Reshaping an antibody Fv against Escherichia coli YgaC

The target was YgaC, an uncharacterized protein from Escherichia coli O6:H1: MYLRPDEVARVLEKVGFTVDVVTQKAYGYRRGENYVYVNREARMGRTALVIHPTLKERSSTLAEPASDIKTCDHYQQFPLYLAGERHEHYGIPHGFSSRVALERYLNGLFGEAS

The starting binder was an antibody Fv, with heavy and light variable domains: VH: QVQLQESGPGLVKPSETLSLTCTVSGFPFSGYSKHWVRQAPGKGLEWLGVIYPDGNTLYNTPFTSRLTISVDTSKNQFSLKLSSVTAADTAVYYCARGKGATADHWGQGTLVTVSS VL: EIVLTQSPDFQSVTPKEKVTITCRASQSVLSILHWYQQKPDQSPKLLIKHAKTLESGIPSRFSGSGSGTDFTLTINSLEAEDAATYYCQQIFDNSFTFGQGTKLEIK

Backbone model:
Amino acid sequence: MYLRPDEVARVLEKVGFTVDVVTQKAYGYRRGENYVYVNREARMGRTALVIHPTLKERSSTLAEPASDIKTCDHYQQFPLYLAGERHEHYGIPHGFSSRVALERYLNGLFGEAS
Amino acid sequence: QVQLQESGPGLVKPSETLSLTCTVSGFPFSGYSKHWVRQAPGKGLEWLGVIYPDGNTLYNTPFTSRLTISVDTSKNQFSLKLSSVTAADTAVYYCARGKGATADHWGQGTLVTVSS
Amino acid sequence: EIVLTQSPDFQSVTPKEKVTITCRASQSVLSILHWYQQKPDQSPKLLIKHAKTLESGIPSRFSGSGSGTDFTLTINSLEAEDAATYYCQQIFDNSFTFGQGTKLEIK
């Protein structure tokens, strides 16, 4: 079972991310220069975490992404996906099965909070 | 400077439709969510609904059958219609704009009285 | 439906004192909770968003804390102009519920 969107958000807050924006499709979370989205439409929680595309390669040393990209017009802190017809914003989706695994991944990717 | 102003009749008869307009200026109209909130005399705040930039609406559950929120982008206006009103709908009605679900600027409010 | 319960309903306060207002949610709303100030005969004004973030233009004597179900608004050195009713609001679910309000009056 993957963590639900609200469970992913809870872990983000635990590791020092602060909610920046709430929409019907997304939570936007910030810690310093780092930004992530939580996909509120993720079915069964599968791909709820969405990271910035520039982190894709570094992230792949820590966890396999759930799919190649996730597009959403609400991910406004992320770049536009210009290869698609709609030119929506995009990120790299991940799913995690435990809060401990997610916390370890976030610390590995973004460093531990002070 | 961000401005929102409610307008419409101050008196509405029971069973009729309450209709209000919010006229806005000082911000990009299409890029913000638009909210309606009300406050009965001497009571607390009650959120009614929102229309998001993509046109999706969300209404507070008690109002889903009676409430319509719409926009007129050419006039920088959004509106509220509440059908089948009773004395319980007497309140000050506020419009507000928001970033996502967060209402960060509010109008002055307009009192609507539902009375025979 | 998420219910927000504020405490106290009413408080008579002396200038320069520290004032604490609480908001309790019937279920977790994470940190997705706002505080508003409404002075007499005025519209509500956003003070604090997302539990802790002070809105631009709001004096630093205001602060917010909490997450999950228990939240606090603090006014560190009350001023006469802070006489108002304060509301918490959650936007975690689609009901956007407000607390019942806390009225502060100056002695």
């Amino acid at each position: 079972m993957y963590l639900r969107p609200d469970e992913v958000a809870r872990v983000l807050e635990k590791v020092g991310f602060t909610v920046d924006v709430v929409t019907q499709k997304a939570y936007g979370y910030r810690r310093g220069e780092n930004y992530v989205y939580v996909n509120r439409e993720a079915r069964m929680g599968r791909t709820a975490l969405v990271i910035h595309p520039t982190l894709k390669e570094r992230s792949s040393t820590l966890a396999e992404p759930a799919s190649d990209i996730k597009t959403c017009d609400h991910y406004q802190q992320f770049p536009l996906y210009l290869a698609g017809e709609r030119h929506e914003h995009y990120g790299i989706p991940h799913g995690f099965s435990s809060r401990v695994a997610l916390e370890r991944y976030l610390n590995g990717l973004f460093g531990e909070a002070s | 400077q961000v401005q929102l102003q409610e307008s419409g009749p101050g008196l509405v008869k029971p069973s009729e439709t309450l209709s209000l307009t919010c006229t806005v200026s000082g911000f990009p109209f299409s890029g913000y969510s638009k909210h309606w909130v009300r406050q009965a005399p001497g009571k607390g705040l009650e959120w009614l609904g929102v229309i998001y930039p993509d046109g999706n609406t969300l209404y507070n559950t008690p109002f889903t059958s009676r409430l319509t929120i719409s926009v007129d982008t050419s006039k920088n206006q959004f509106s509220l219609k509440l059908s089948s009103v009773t004395a319980a709908d007497t309140a000050v009605y506020y419009c507000a704009r928001g970033k996502g679900a967060t209402a960060d600027h509010w109008g002055q409010g307009t009192l609507v009285t539902v009375s025979s | 439906e998420i219910v927000l319960t504020q405490s106290p309903d009413f408080q008579s306060v002396t200038p320069k004192e520290k004032v604490t207002i609480t908001c309790r949610a019937s279920q977790s709303v994470l940190s997705i909770l706002h505080w508003y100030q409404q002075k007499p005969d005025q519209s509500p004004k956003l003070l604090i968003k997302h539990a802790k973030t002070l809105e631009s233009g709001i004096p630093s004597r205001f602060s917010g804390s909490g997450s999950g179900t228990d939240f606090t608004l603090t006014i560190n050195s009350l001023e006469a102009e802070d006489a108002a009713t304060y509301y918490c609001q959650q936007i975690f679910d689609n009901s956007f519920t407000f607390g019942q309000g806390t009225k502060l009056e100056i002695k």

All structures and binding outcomes here were computed rather than measured. Residues are numbered sequentially along each chain, not by an antibody scheme.

The site centered on a target strand running from Val19 to Thr23. Heavy Ala101 paired backbone to backbone with its Val22, and light Ile32 rested against a hydrophobic patch formed by target Val19, Val22 and Tyr27. The second heavy-chain binding loop faced the target's polar loops around Gln24 and Asp73. Each candidate was made from the best design so far, which we will call the template.

The first candidate changed heavy lysine 99 to tyrosine and heavy alanine 101 to serine. The lysine had no lasting contact, and the alanine made that backbone bond to target Val22. The predicted consequence was probably weakened binding, so the template stayed. The complex could not be placed reliably, leaving the cause unclear.

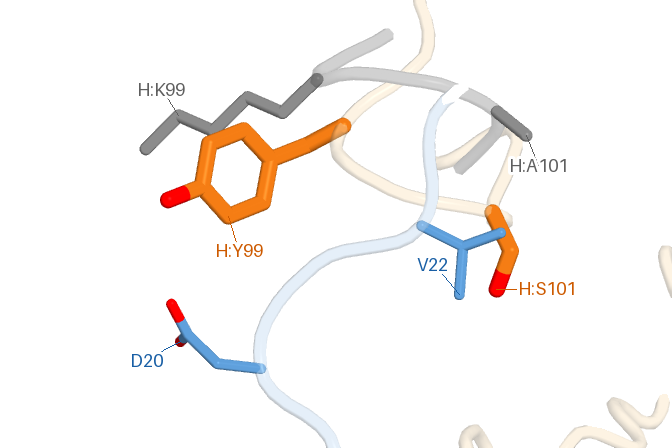
Heavy lysine 99 to tyrosine and alanine 101 to serine near target Asp20 and Val22, with old side chains gray, new ones orange and target residues blue. Throughout, dashed lines are the polar contacts of just the one model drawn; the text counts only contacts that most of the models share.

Next came light phenylalanine 96 to leucine, at a third-loop position with no stable target contact. Upon this change, the complex was predicted to form far more readily, and this became the template. The leucine made no stable contact either, but the backbone of light Phe92 gained a hydrogen bond to target Tyr27. Perhaps the smaller side chain let the loop settle differently.

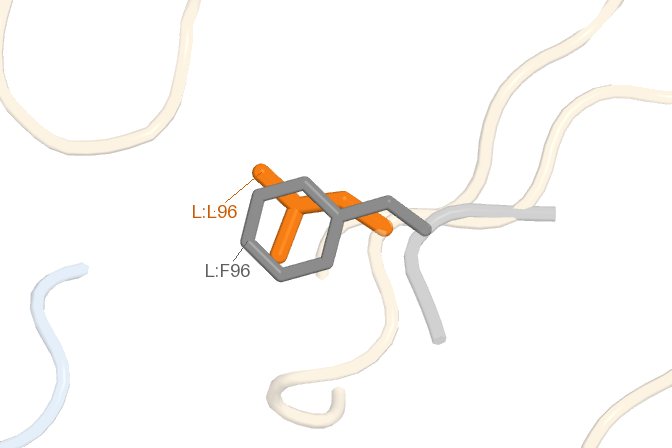
Light phenylalanine 96 to leucine, with no target residue near enough to draw.

Light leucine 30 to tryptophan was then paired with light phenylalanine 92 to glutamine. The leucine had lain against target Ala9, Arg10 and Glu13; the phenylalanine had touched target Asp6 and Tyr27, its backbone bonding to Tyr27 and Arg40. This variant showed greatly reduced predicted binding and was dropped. No dependable arrangement emerged, though crowding at the target's helix or loss of aromatic packing could have been responsible.

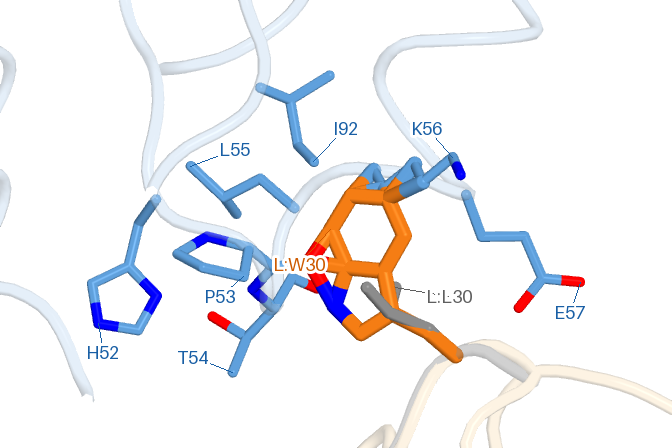
Light leucine 30 to tryptophan near target His52 through Glu57, with the old binder overlaid on the new pose.

Another candidate changed heavy tyrosine 52 to histidine and light histidine 50 to valine. The tyrosine had touched target Thr23 and Gln24; the histidine had touched target Val19 and Asp20 and bonded to the Val19 backbone. The computed effect on binding was roughly neutral, and the template stood. Heavy His52 hydrogen-bonded to target Gln24 and light Val50 met target Thr18 and Val19, while light Ile32 lost target Val22. Gains and losses plausibly cancelled.

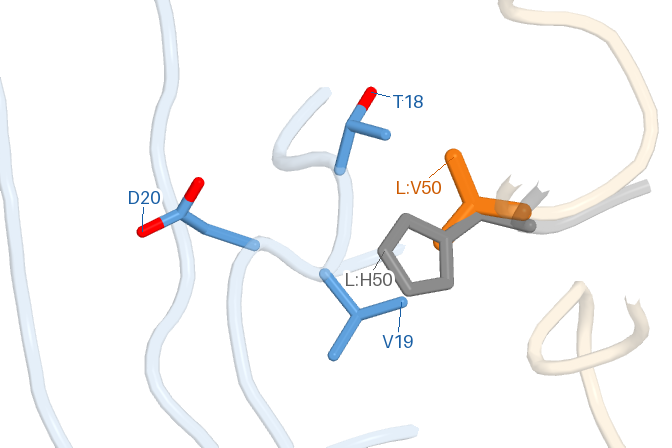
Light histidine 50 to valine beside target Thr18, Val19 and Asp20.

Then came heavy asparagine 56 to aspartate with light isoleucine 32 to phenylalanine. The asparagine had grazed target Gln24 and Lys25, while the isoleucine had covered the hydrophobic patch. The predicted consequence was strengthened binding, and both changes were kept. Heavy Asp56 formed a salt bridge with target Lys25 and a hydrogen bond with target His74, and light Phe32 covered the same patch. Charge pairing, the broader ring or both may have helped.

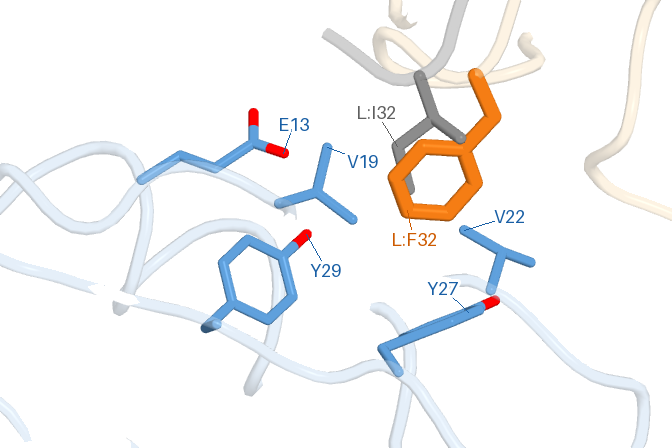
Light isoleucine 32 to phenylalanine among target Glu13, Val19, Val22, Tyr27 and Tyr29.

Heavy threonine 57 to aspartate was tried with heavy glycine 100 to valine. The threonine had just brushed target Gln24, and the glycine target Val21 through Thr23. Upon these changes, the complex was predicted to form far less readily, and neither was kept. There was no trustworthy pose to inspect, but valine may have lacked the room or flexibility that glycine had beside the strand.

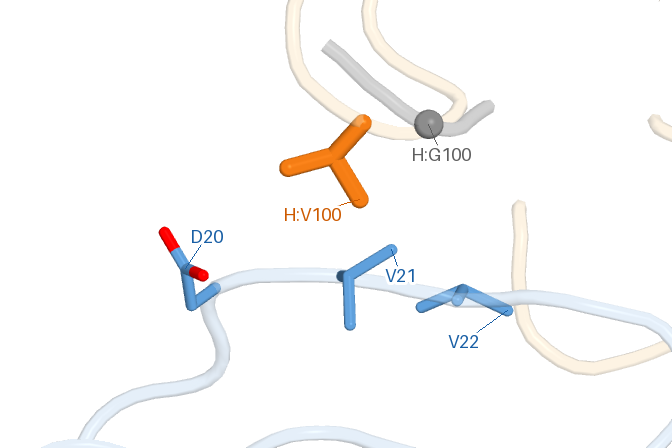
Heavy glycine 100 to valine near target Asp20, Val21 and Val22, with the old binder overlaid on the new pose.

Heavy lysine 99 to tyrosine and heavy alanine 101 to serine then returned on the current template. Here the lysine skimmed target Val21, and the alanine still paired with target Val22. The variant showed improved predicted binding and became the template. Heavy Tyr99 lay against target Asp20 and Val21 and hydrogen-bonded to Asp20, while heavy Ser101 kept the pairing and added a bond to the Val22 backbone. Both hydroxyls seemed to suit the strand, and the intervening changes may have positioned them to reach it.

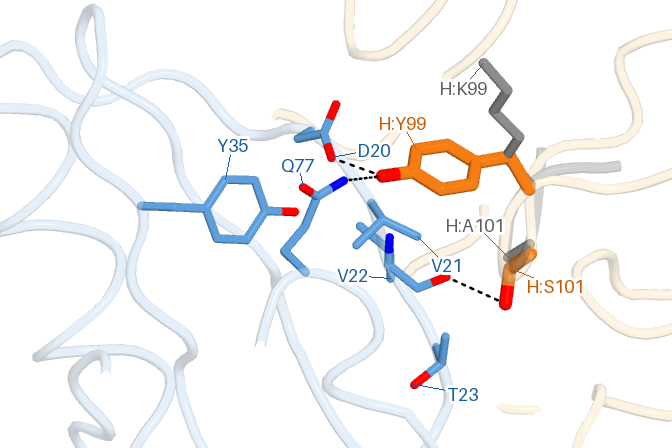
Heavy lysine 99 to tyrosine and alanine 101 to serine near target Asp20 through Thr23, Tyr35 and Gln77.

The next candidate changed heavy aspartate 54 to glutamine and heavy serine 101 to isoleucine. The aspartate had bonded to target His74 while sitting against the like-charged Asp73; the serine had held the target's Val22 backbone. The predicted effect was slightly detrimental, so the template remained. Heavy Gln54 touched target Asp73, and heavy Ile101 kept the backbone pairing and contacted target Val22 and Thr23. Losing the original side-chain hydrogen bonds may have outweighed any relief of repulsion.

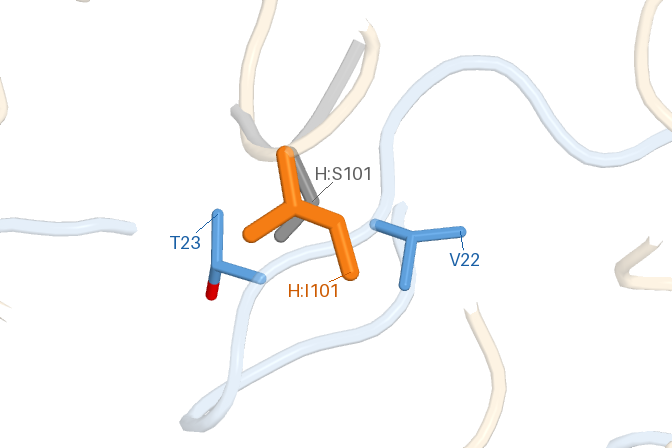
Heavy serine 101 to isoleucine beside target Val22 and Thr23.

Heavy tyrosine 52 to phenylalanine came with light aspartate 93 to serine. The tyrosine had rested on target Thr23, Gln24 and His74, and the aspartate had no persistent partner. The modelled consequence was strengthened binding, and both changes were carried forward. The phenylalanine kept the same neighbors and the serine found none, so the contacts did not explain the gain.

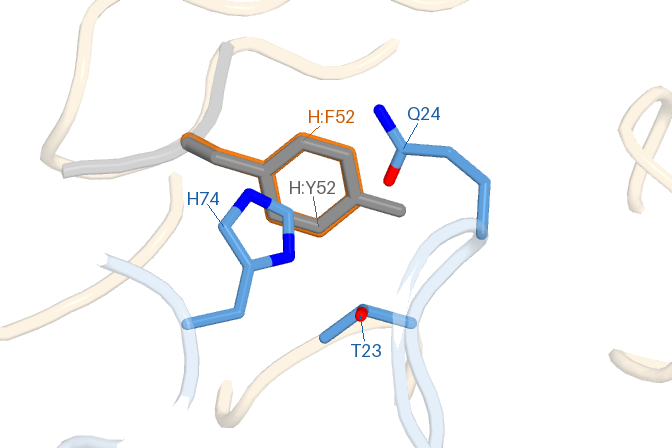
Heavy tyrosine 52 to phenylalanine beside target Thr23, Gln24 and His74.

Light phenylalanine 32 to isoleucine followed on its own, replacing the ring over target Val19, Val22 and Tyr27. Upon this reversal, the complex was expected to form far less readily, and phenylalanine stayed. No convincing pose was found. Although isoleucine had served in earlier designs, this template apparently needed more reach than its short, branched side chain offered.

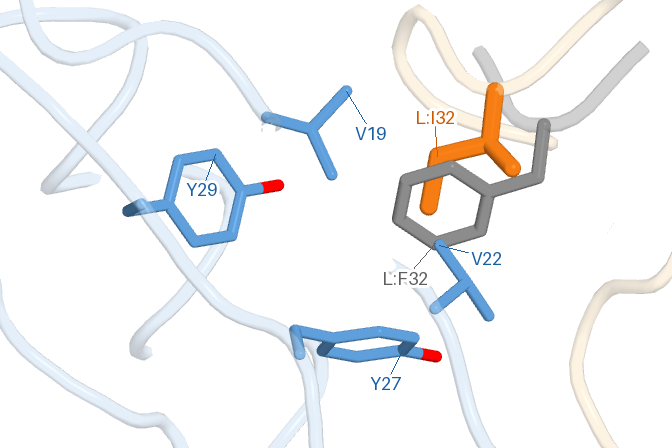
Light phenylalanine 32 to isoleucine near target Val19, Val22, Tyr27 and Tyr29.

Another candidate combined heavy serine 101 to methionine with light histidine 50 to leucine. The serine had bonded to target Val22, and the histidine had leaned on target Val19. This variant showed reduced predicted binding and was set aside. Heavy Met101 kept the backbone pairing and touched target Val22 and Thr23, light Leu50 met target Val19 and Asp20, and heavy Phe52 lost target Thr23 and His74. As with isoleucine, extra packing may not have repaid the loss of serine's hydroxyl.

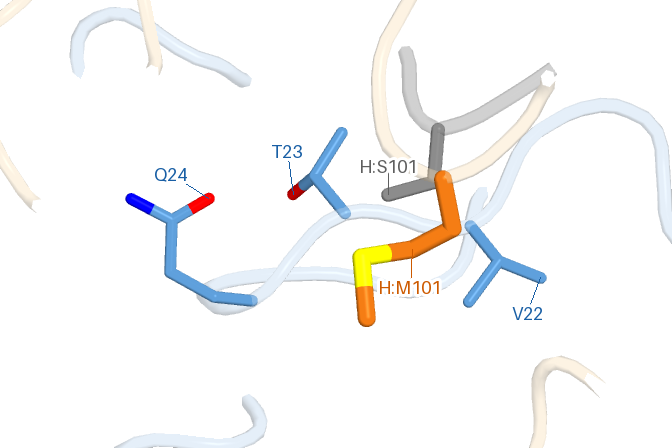
Heavy serine 101 to methionine beside target Val22, Thr23 and Gln24.

Heavy phenylalanine 52 to tyrosine was then joined by light serine 31 to phenylalanine. The old ring had contacted target Thr23, Gln24 and His74, while the serine scarcely reached target Glu13 and Val19. The computed effect was detrimental, and the template held. Heavy Tyr52 added a hydrogen bond to target Gln24, and light Phe31 only grazed target Glu13. The cost may have arisen nearby, where heavy Asp54 lost its bond to target His74 and heavy Leu58 lost target Gln24.

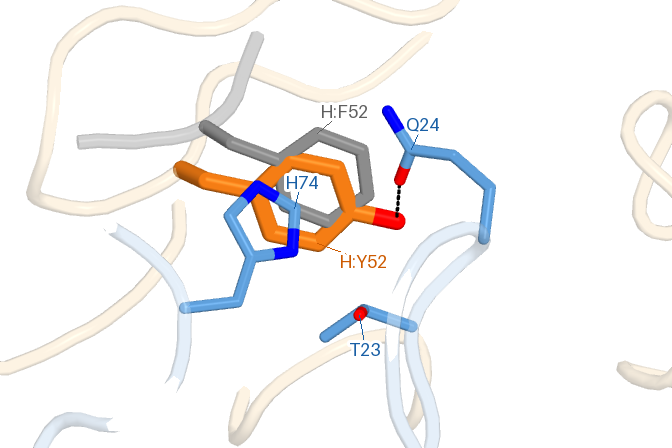
Heavy phenylalanine 52 to tyrosine beside target Thr23, Gln24 and His74.

Next, light phenylalanine 32 to methionine altered the residue covering the hydrophobic patch. The predicted consequence was roughly preserved binding, and the template was unchanged. Methionine touched target Val22 and Tyr27 but not Val19, whose backbone gained a bond from light His50. A long, flexible hydrophobic side chain could apparently stand in for the ring.

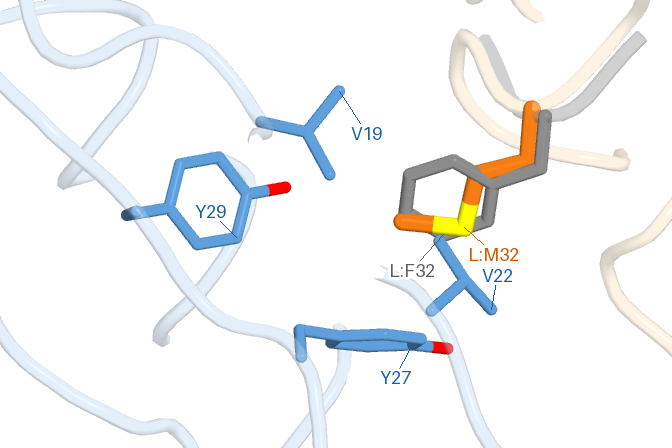
Light phenylalanine 32 to methionine near target Val19, Val22, Tyr27 and Tyr29.

Heavy tyrosine 99 to arginine came with light asparagine 94 to aspartate. The tyrosine had bonded to target Asp20 and lain against it and Val21; the asparagine had brushed target Gln24. Upon these changes, the complex was predicted to form less readily, and both were discarded. Heavy Arg99 made a salt bridge with target Asp20 and still touched Val21, while light Asp94 remained peripheral. Heavy Ser101 lost its side-chain bond and heavy Phe52 lost target His74, suggesting that the new charge pair came with a poorer fit.

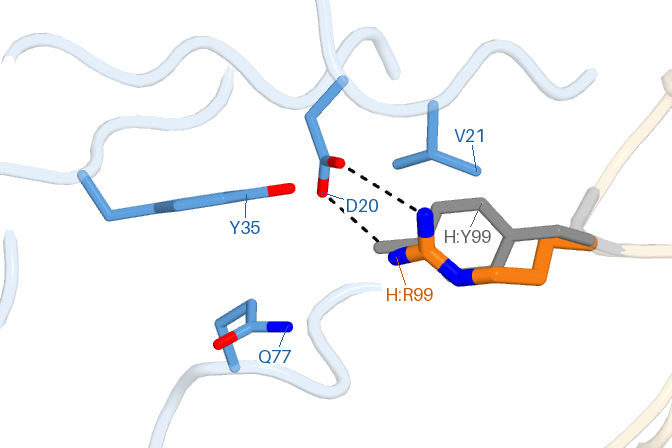
Heavy tyrosine 99 to arginine near target Asp20, Val21, Tyr35 and Gln77.

Heavy aspartate 54 to glutamate was paired with light phenylalanine 32 to tryptophan. The aspartate had engaged target Lys25, Asp73 and His74, and the phenylalanine the hydrophobic patch. The variant showed essentially unchanged predicted binding and was not adopted. Light Trp32 covered the patch and hydrogen-bonded to target Tyr27, whereas heavy Glu54 kept only its contact with target Asp73. One change may have offset the other.

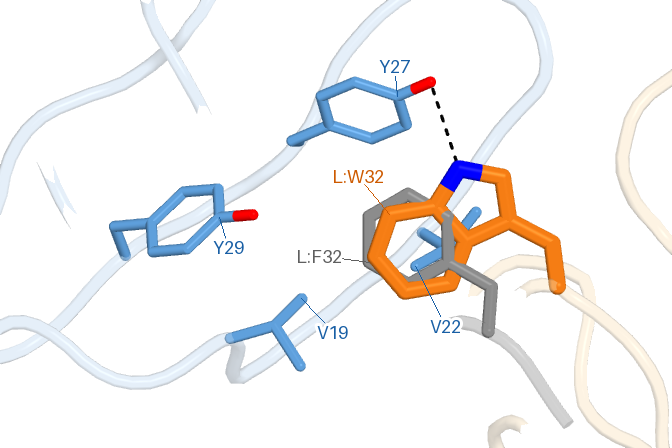
Light phenylalanine 32 to tryptophan near target Val19, Val22, Tyr27 and Tyr29.

The best design overall was the surviving template: VH: QVQLQESGPGLVKPSETLSLTCTVSGFPFSGYSKHWVRQAPGKGLEWLGVIFPDGDTLYNTPFTSRLTISVDTSKNQFSLKLSSVTAADTAVYYCARGYGSTADHWGQGTLVTVSS VL: EIVLTQSPDFQSVTPKEKVTITCRASQSVLSFLHWYQQKPDQSPKLLIKHAKTLESGIPSRFSGSGSGTDFTLTINSLEAEDAATYYCQQIFSNSLTFGQGTKLEIK

It carried heavy Phe52, Asp56, Tyr99 and Ser101 with light Phe32, Ser93 and Leu96. Its interface was modelled with confidence, and it was predicted to bind far better than the starting antibody.

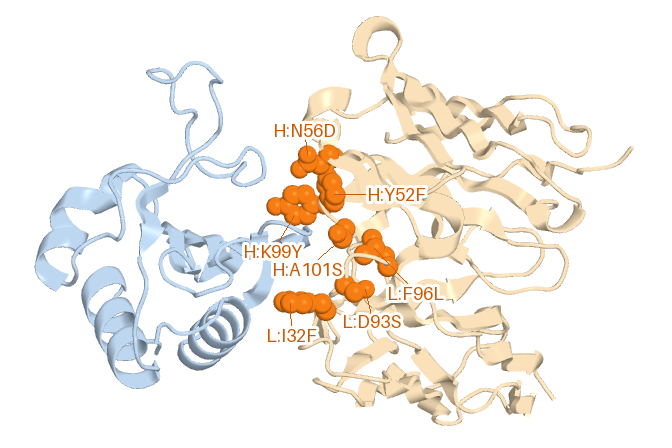
The final complex, with the target pale blue, the binder pale orange and the changed side chains as orange spheres.

So what did this target want? The predictions favored an aromatic or long hydrophobic side chain at light 32, over target Val19, Val22 and Tyr27. Along the target strand, they favored heavy Tyr99 and Ser101 as a hydrogen-bonding pair, once earlier changes were in place. At the polar loops, they favored heavy Phe52 for packing, with aspartates at heavy 54 and 56 facing target Lys25 and His74. Leucine was strongly preferred to phenylalanine at light 96, despite making no direct contact.

The clearest thing to avoid was a return to isoleucine at light 32. Less certainly, because these changes came in pairs, the predictions disfavored bulk at heavy 100 and 101, arginine at heavy 99, large rings at light 30 and 31, and giving up light Phe92.